# Side-chain substitutions in an antibody Fv modelled against a SnoaL-like protein

Target, a SnoaL-like protein from Marinicella (possibly one domain of it): MNNDPLKITELYFNLSNQANLNAIELLFHPEATYSSAHTGLYYGIDDIMAMMKKFFDQFSSIHWQINAMKATDQHITETEFTCLTTDHSGVVVERSGVERLVVVDALIRHVEVR

Starting antibody Fv, heavy and light variable domains: VH: EVQLVESGGGLVQPGGSLRLSCAASGYTRSSIARNWVRQAPGKGLEWVGDIYRWSPDANYNQNFKDRFTISRDKSKNTAYLQMNSLRAEDTAVYYCARTSRLRIRLIGMDYWGQGTLVTVSS VL: DIQMTQSPSSLSASVGDRVTITCRASESIDDNPFSVLNWFQQKPGKAPKLLIYSASYLQSGVPSRFSGSGSGTDFTLTISSLQPEDFATYYCHQESTTTSAFGQGTKVEIK

The predicted pose of the binder on its target:
Amino acid sequence: MNNDPLKITELYFNLSNQANLNAIELLFHPEATYSSAHTGLYYGIDDIMAMMKKFFDQFSSIHWQINAMKATDQHITETEFTCLTTDHSGVVVERSGVERLVVVDALIRHVEVR
Amino acid sequence: EVQLVESGGGLVQPGGSLRLSCAASGYTRSSIARNWVRQAPGKGLEWVGDIYRWSPDANYNQNFKDRFTISRDKSKNTAYLQMNSLRAEDTAVYYCARTSRLRIRLIGMDYWGQGTLVTVSS
Amino acid sequence: DIQMTQSPSSLSASVGDRVTITCRASESIDDNPFSVLNWFQQKPGKAPKLLIYSASYLQSGVPSRFSGSGSGTDFTLTISSLQPEDFATYYCHQESTTTSAFGQGTKVEIK
């Protein structure tokens, strides 16, 4: 597995666009943390994955457009994104944000979404 | 320790249905999926499909997608294989196996049950 | 779907021989970072036993005479000095979080 935080972050967004929760789980350290202005605080992989499943289940489609991505230090990436969601009623919502990942030894230790 | 026990095999007529169960004992955070693998008499191993604990849907070998359904009951730590429209060529030993992880790596099918025989015959 | 092709289909060897079994994937394993190549041993009437995971990592409890190598589409299982208990059928196996496939198997017989 590639240890480059940018490569791991690109993979994370790619898997999110595929709704591939099976592979997303493999990217997280078991004791990782997740902080989202929209869904809240989560501690550990089981809570994070339960939150992600619940989030993705709301939509018939989700697309994350990466507008910019950079490494801000050896372990931290920052991604500017636009997210397009379509719920099961066909309602389309577009939202922009910033997501920061802390990546150590090819595992995500923390995610911060705006 | 992790143990996997298959059940539900037996004799069934062509066109019939059968549901197999795979009960697991022992929980670990490293256990991420349950697989069904079959082996016809004198033949090799054939993956049937799997179900991951966070996926909305099971994954299937394309050859079985229309006739077989994999599901799970989290409260019983049990996975199921529902087989419909059975044919003679479905006669096989059906194994349950788990997929585990060690850090970022998959350790595919590190624990297997002993298998349950399904015989499809007139 | 990735198809796995093993070679040879069967072989005969003496105790102490070096045995090499190859496995070729129809697509590169390296294209998907979660796609891994595993090796299994199966004896008659028994469930398969994992030997090697992720091409080259030895599963716990497996003798060190077993080793795996390769990348991309070409992978090898090696038994450095064949023992009487190594009399079995060997399978390569590809899996990812969405797919899984076994090779057709290689039967190893002792002369």

The site centres on the target's helical stretch from N22 to L27, where polar N22 and acidic E25 sit beside hydrophobic A23, L26 and L27. Residues are numbered sequentially along each chain, not by an antibody scheme.

In the starting design, heavy R101 in CDR-H3 hydrogen-bonds to the backbone of target E25, L26 and F28. In CDR-H2, heavy R53 forms salt bridges with target E25 and D46, while heavy W54 lies against target D46, M49 and A50. Light F34 in CDR-L1 covers a hydrophobic patch that includes target L11, L15, A23 and L26.

All structures and changes in binding described here are computed, and none is measured.

## 1. Heavy L106D and light F34N

With heavy L106D and light F34N in place, the binder is predicted to bind far worse, and no reliable complex emerges. Heavy L106 in CDR-H3 originally rests against target L26, which light F34 also covers. Small polar side chains probably cannot compensate for the water they shed against this leucine-rich surface, although the two effects are not separated. The starting design remains the working design.

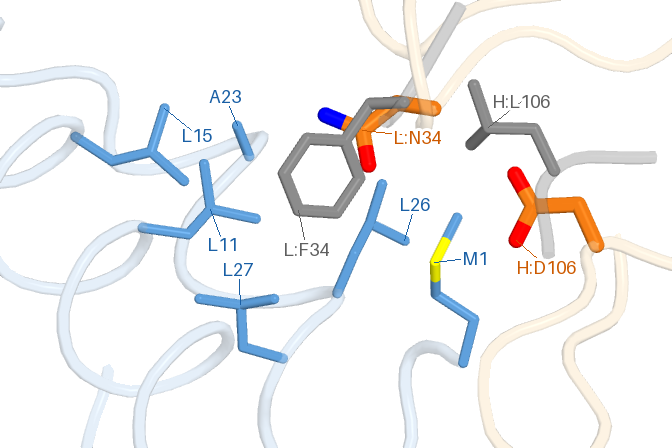
Light F34N and heavy L106D near target L11, L15, A23, L26 and L27, with old side chains in gray, new ones in orange and target residues in blue. In every panel, a dashed line is a polar contact in that particular model; a bond that most other predictions lack is treated as absent in the text.

## 2. Heavy I32N, Y52N and W54Y, and light P33I

The variant carrying heavy I32N, Y52N and W54Y with light P33I shows a large drop in predicted affinity and has no dependable placement. Before substitution, heavy I32 grazes target E25 and L26, heavy Y52 meets target N22, and light P33 meets target M1. Shrinking both CDR-H2 aromatics may remove useful surface, including the tryptophan's cover of target M49 and A50. The candidate is dropped.

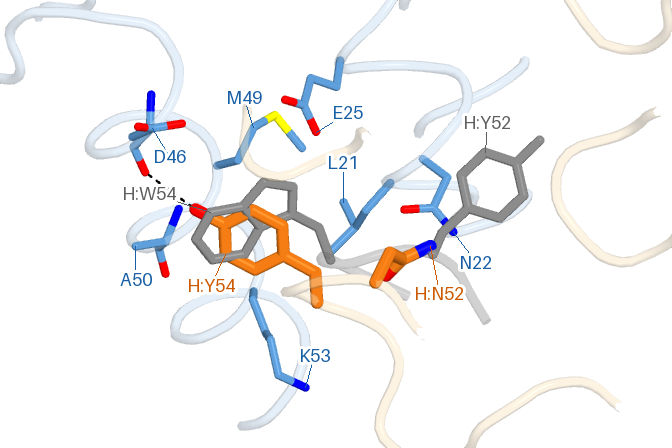
Heavy W54Y and Y52N beside target N22, E25, D46, M49 and A50.

## 3. Heavy R53L, S55H and I104T, and light P33I

If the binder is given heavy R53L, S55H and I104T with light P33I, it is expected to bind far worse. The complex is too uncertain to yield new contacts. Leucine cannot keep the salt bridges of heavy R53, and threonine offers less hydrophobic surface than heavy I104 to target M1, A106 and L107. Either loss could contribute, as could the other substitutions, and none is kept.

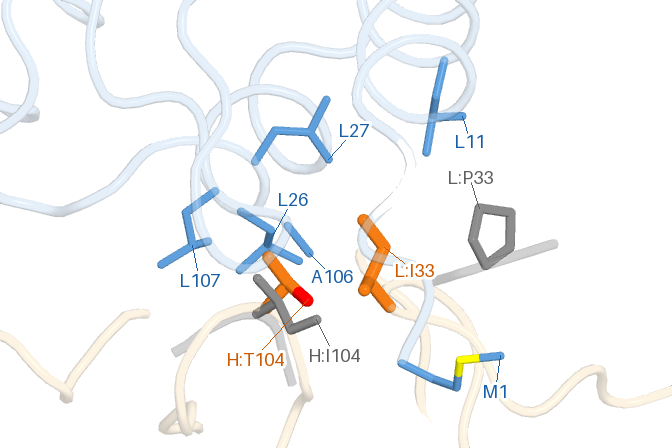
Heavy I104T and light P33I near target M1, A106 and L107.

## 4. Heavy R103G and light T97V

With heavy R103G and light T97V, the model predicts better binding. In CDR-L3, valine keeps the threonine's contact with target N22 and A23, though the backbone hydrogen bond to N22 disappears. Heavy R103 only brushes target L26, so glycine sacrifices little and may let CDR-H3 settle differently. Elsewhere, heavy W54 gains a hydrogen bond to target E25. Neither substitution can be credited alone, and both enter the working design.

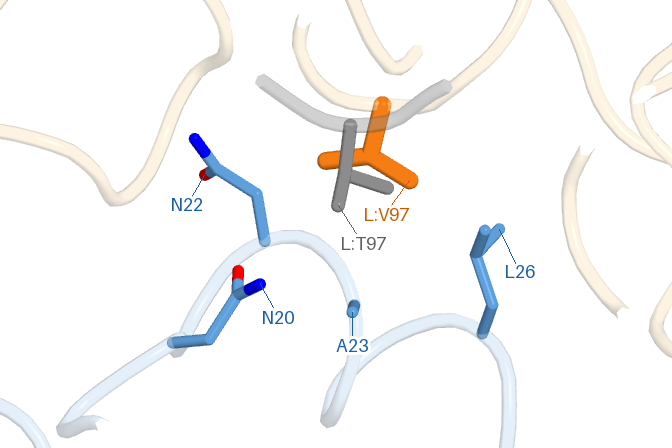
Light T97V beside target N20, N22, A23 and L26.

## 5. Heavy R29L, Y52R and R53P, and light I29L

For heavy R29L, Y52R and R53P with light I29L, predicted affinity rises sharply. Heavy R52 retains the tyrosine's contact with target N22, adds a hydrogen bond to it and forms a salt bridge with target E25. Heavy P53 gives up the arginine's salt bridges and only skims target D46. The charge facing E25 thus moves one position, where it may be better placed.

In CDR-H1, heavy L29 trades a hydrogen bond to the backbone of target P30 for packing against P30 and E31. Light position 29 has no persistent contact before or after. Heavy I32 now sits against target E25 and L26, and heavy W54 reaches target L21, while light F34 loses target L11. The whole set is carried forward.

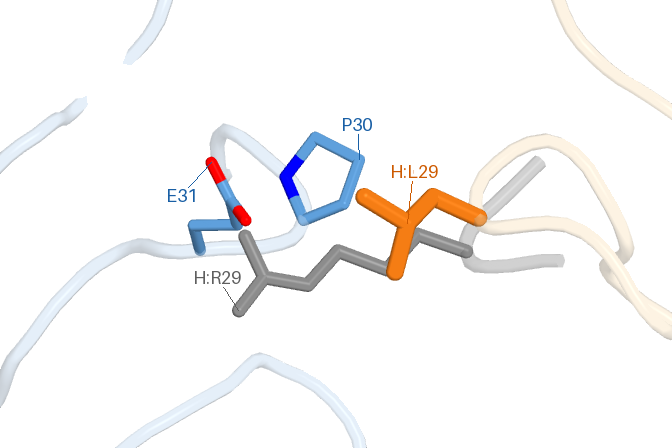
Heavy R29L beside target P30 and E31, with the old binder laid onto the new pose.

## 6. Heavy R101M and I104Y, and light F34V and V97Y

Given heavy R101M and I104Y with light F34V and V97Y, the binder is expected to bind far worse, and the model cannot place it reliably. Methionine cannot reproduce the hydrogen bonds from heavy R101 to the target backbone, and valine has less reach than light F34. The new tyrosines may also crowd the surface around target A23, L26 and L27. The working design is unchanged.

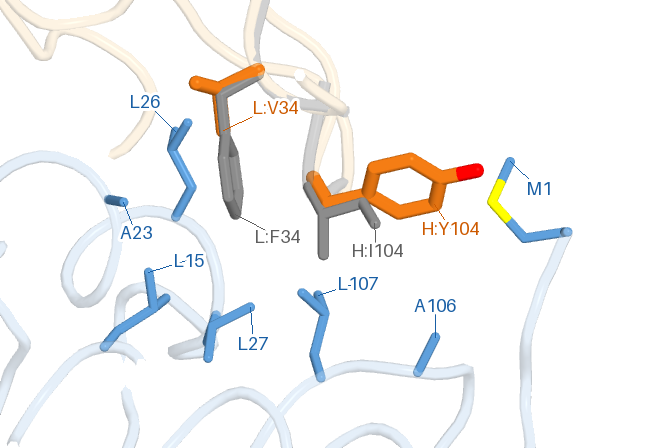
Light F34V and heavy I104Y near target L15, A23, L26 and L27, with the variant laid onto the earlier design's pose.

## 7. Heavy P56K and R101H

With heavy P56K and R101H in place, predicted binding is far weaker. Heavy H101 still touches target L26 but loses the hydrogen bonds to the backbone of target E25, L26 and F28. Arginine's long reach and multiple donors suit exposed carbonyls, so this loss is a plausible cause. Heavy K56 also loses the proline's faint contact with target K53, while heavy P53 gains contact with target D46. Both substitutions are discarded.

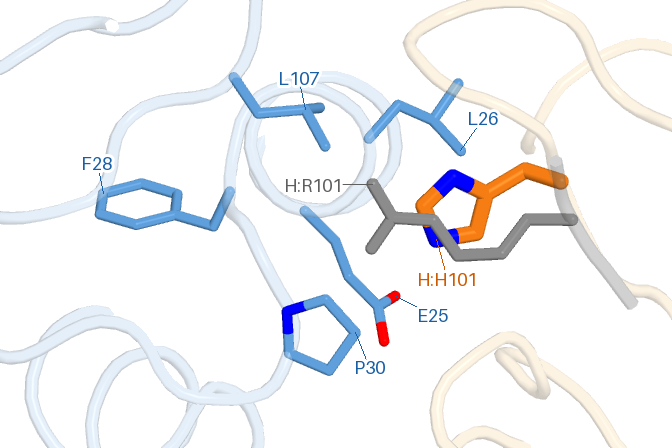
Heavy R101H beside target E25, L26, F28 and P30.

## 8. Heavy S55H and G103S

The heavy S55H and G103S variant has lower predicted affinity. Histidine makes fuller contact with target K53 than serine does, but the salt bridge between heavy D57 and that lysine disappears. Heavy S103 stays peripheral, brushing target L26, D105 and L107. Heavy R52 gains a hydrogen bond to the backbone of target N22, and light V97 reaches target L26. The lost ion pair may outweigh these gains, and the candidate is set aside.

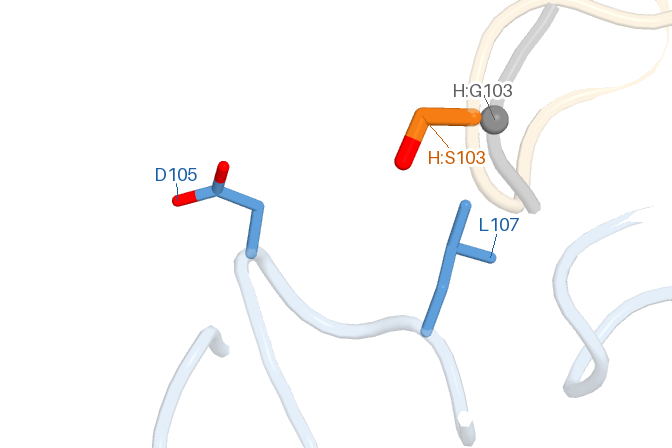
Heavy G103S near target D105 and L107.

## 9. Heavy I104R and light Y57T

If the binder receives heavy I104R and light Y57T, it is predicted to bind better. In the working design, heavy I104 lies against target L26 and L27. Arginine keeps L27, extends to target I8 and L107, and hydrogen-bonds to the backbone of target A106. Its aliphatic stem can cover hydrophobic residues while its tip finds a polar partner. Light position 57 in CDR-L2 makes no lasting contact with either side chain, so the arginine is the likelier contributor, though it is not tested alone. Both substitutions join the working design.

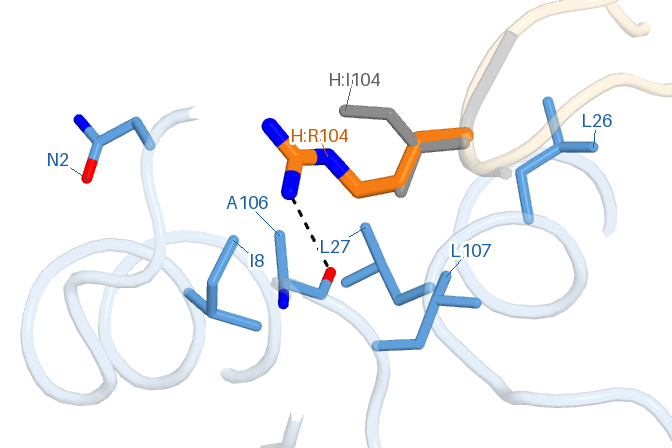
Heavy I104R among target I8, L26, L27, A106 and L107.

## 10. Heavy P56V and L106F

With heavy P56V and L106F, the binder is modelled as binding far worse. Phenylalanine contacts target L26 just as leucine does, while valine loses the proline's slight contact with target K53. Heavy R52 gains a hydrogen bond to the backbone of target N22, but framework residue heavy K74 loses its salt bridge with target D47. These changes do not clearly explain so large a drop. The working design stands.

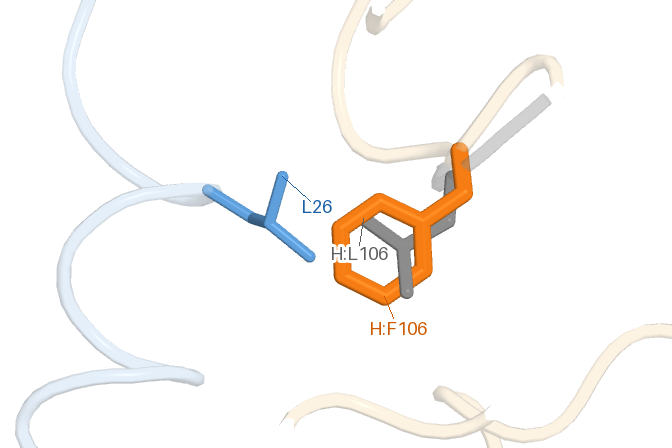
Heavy L106F beside target L26.

## 11. Heavy R52Y and R104I

On reversion by heavy R52Y and R104I, predicted affinity falls steeply, and no trustworthy complex forms. The restored side chains cannot make the arginines' salt bridge to target E25 or hydrogen bond to target A106. Both are tolerated in the starting design, but there heavy R53 pairs with E25. With proline now at heavy 53, neither position 52 nor 53 supplies that charge, which may explain the severity. The arginines are retained.

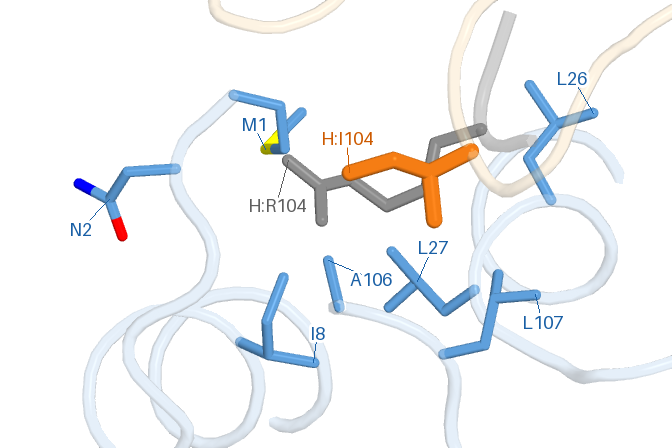
Heavy R104I near target I8, L26, L27, A106 and L107.

## 12. Heavy W54K, P56D, D57A and R101V

If given heavy W54K, P56D, D57A and R101V, the binder is expected to bind far worse, with its position left unresolved. Heavy W54 in the working design spans target L21, N22, E25, D46, M49, A50 and K53, a surface that a flexible lysine is unlikely to cover. Alanine cannot form heavy D57's salt bridge, nor valine heavy R101's hydrogen bonds. The simultaneous losses prevent attribution, and nothing is carried forward.

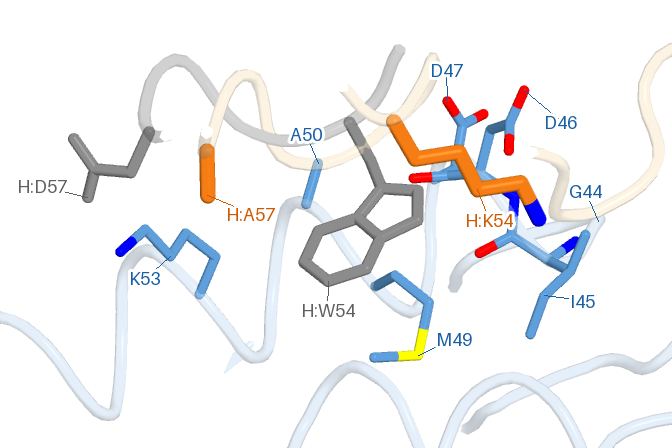
Heavy W54K and D57A near target D46, M49, A50 and K53, with the variant laid onto the earlier design's pose.

## 13. Heavy W54R and L106Q

With heavy W54R and L106Q in place, computed binding is far poorer, and the model finds no convincing arrangement. Arginine might seem suited to target E25 and D46, but it lacks the broad ring that tryptophan lays over target M49 and A50. Glutamine puts a polar group where heavy L106 meets target L26. Either mismatch could be responsible, and the candidate is dropped.

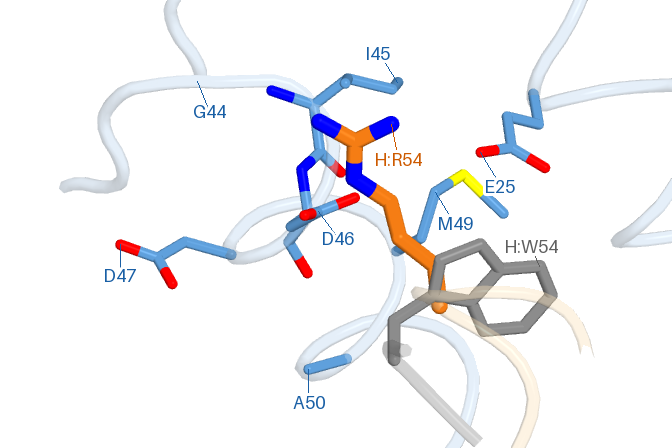
Heavy W54R near target E25, D46, M49 and A50, with the variant laid onto the earlier design's pose.

## 14. Heavy S55V, G103M and R104V, and light F34Y

For heavy S55V, G103M and R104V with light F34Y, predicted affinity decreases greatly, and the placement is unreliable. Valine lacks the reach and hydrogen bonding of heavy R104. Tyrosine adds a hydroxyl where light F34 meets target L15, A23 and L26, and the larger residues at heavy 55 and 103 may crowd positions that previously only skim the target. The working design is kept.

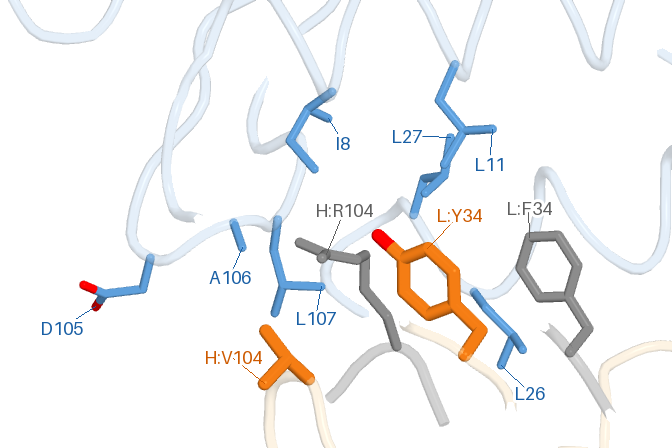
Heavy R104V and light F34Y near target I8, L26, L27, A106 and L107.

## The resulting design and the target's preferences

The best design is candidate 9: VH: EVQLVESGGGLVQPGGSLRLSCAASGYTLSSIARNWVRQAPGKGLEWVGDIRPWSPDANYNQNFKDRFTISRDKSKNTAYLQMNSLRAEDTAVYYCARTSRLGRRLIGMDYWGQGTLVTVSS VL: DIQMTQSPSSLSASVGDRVTITCRASESLDDNPFSVLNWFQQKPGKAPKLLIYSASTLQSGVPSRFSGSGSGTDFTLTISSLQPEDFATYYCHQESVTTSAFGQGTKVEIK

It carries heavy R29L, Y52R, R53P, R103G and I104R with light I29L, Y57T and T97V. It is predicted to bind far better than the starting design, and its interface is modelled with confidence.

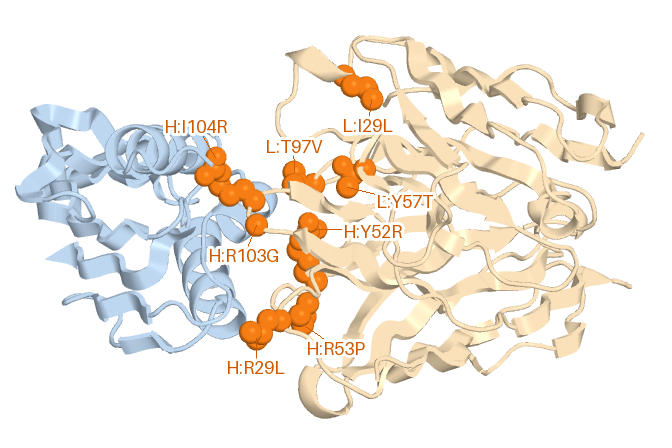
The whole final complex, with the target in pale blue, the binder in pale orange and side chains that differ from the start as orange spheres.

The predictions favor long hydrogen-bond donors at the site's polar points: heavy R52 for target N22 and E25, heavy R101 for the backbone of target E25, L26 and F28, and heavy R104 for the backbone of target A106. Salt bridges from heavy D57 to target K53 and heavy K74 to target D47 appear to support the edge.

They also favor hydrophobic cover around target A23 and L26, supplied by light F34 and V97 and heavy I32 and L106. Heavy W54 provides a broad ring over target M49 and A50, and heavy L29 rests against target P30.

Because every candidate combines substitutions, these preferences are inferences. On that basis, the predictions argue against replacing heavy W54, P56 or R101 or light F34, putting polar or bulkier residues at heavy 106, enlarging heavy 55 and 103, or leaving target E25 without a positive partner.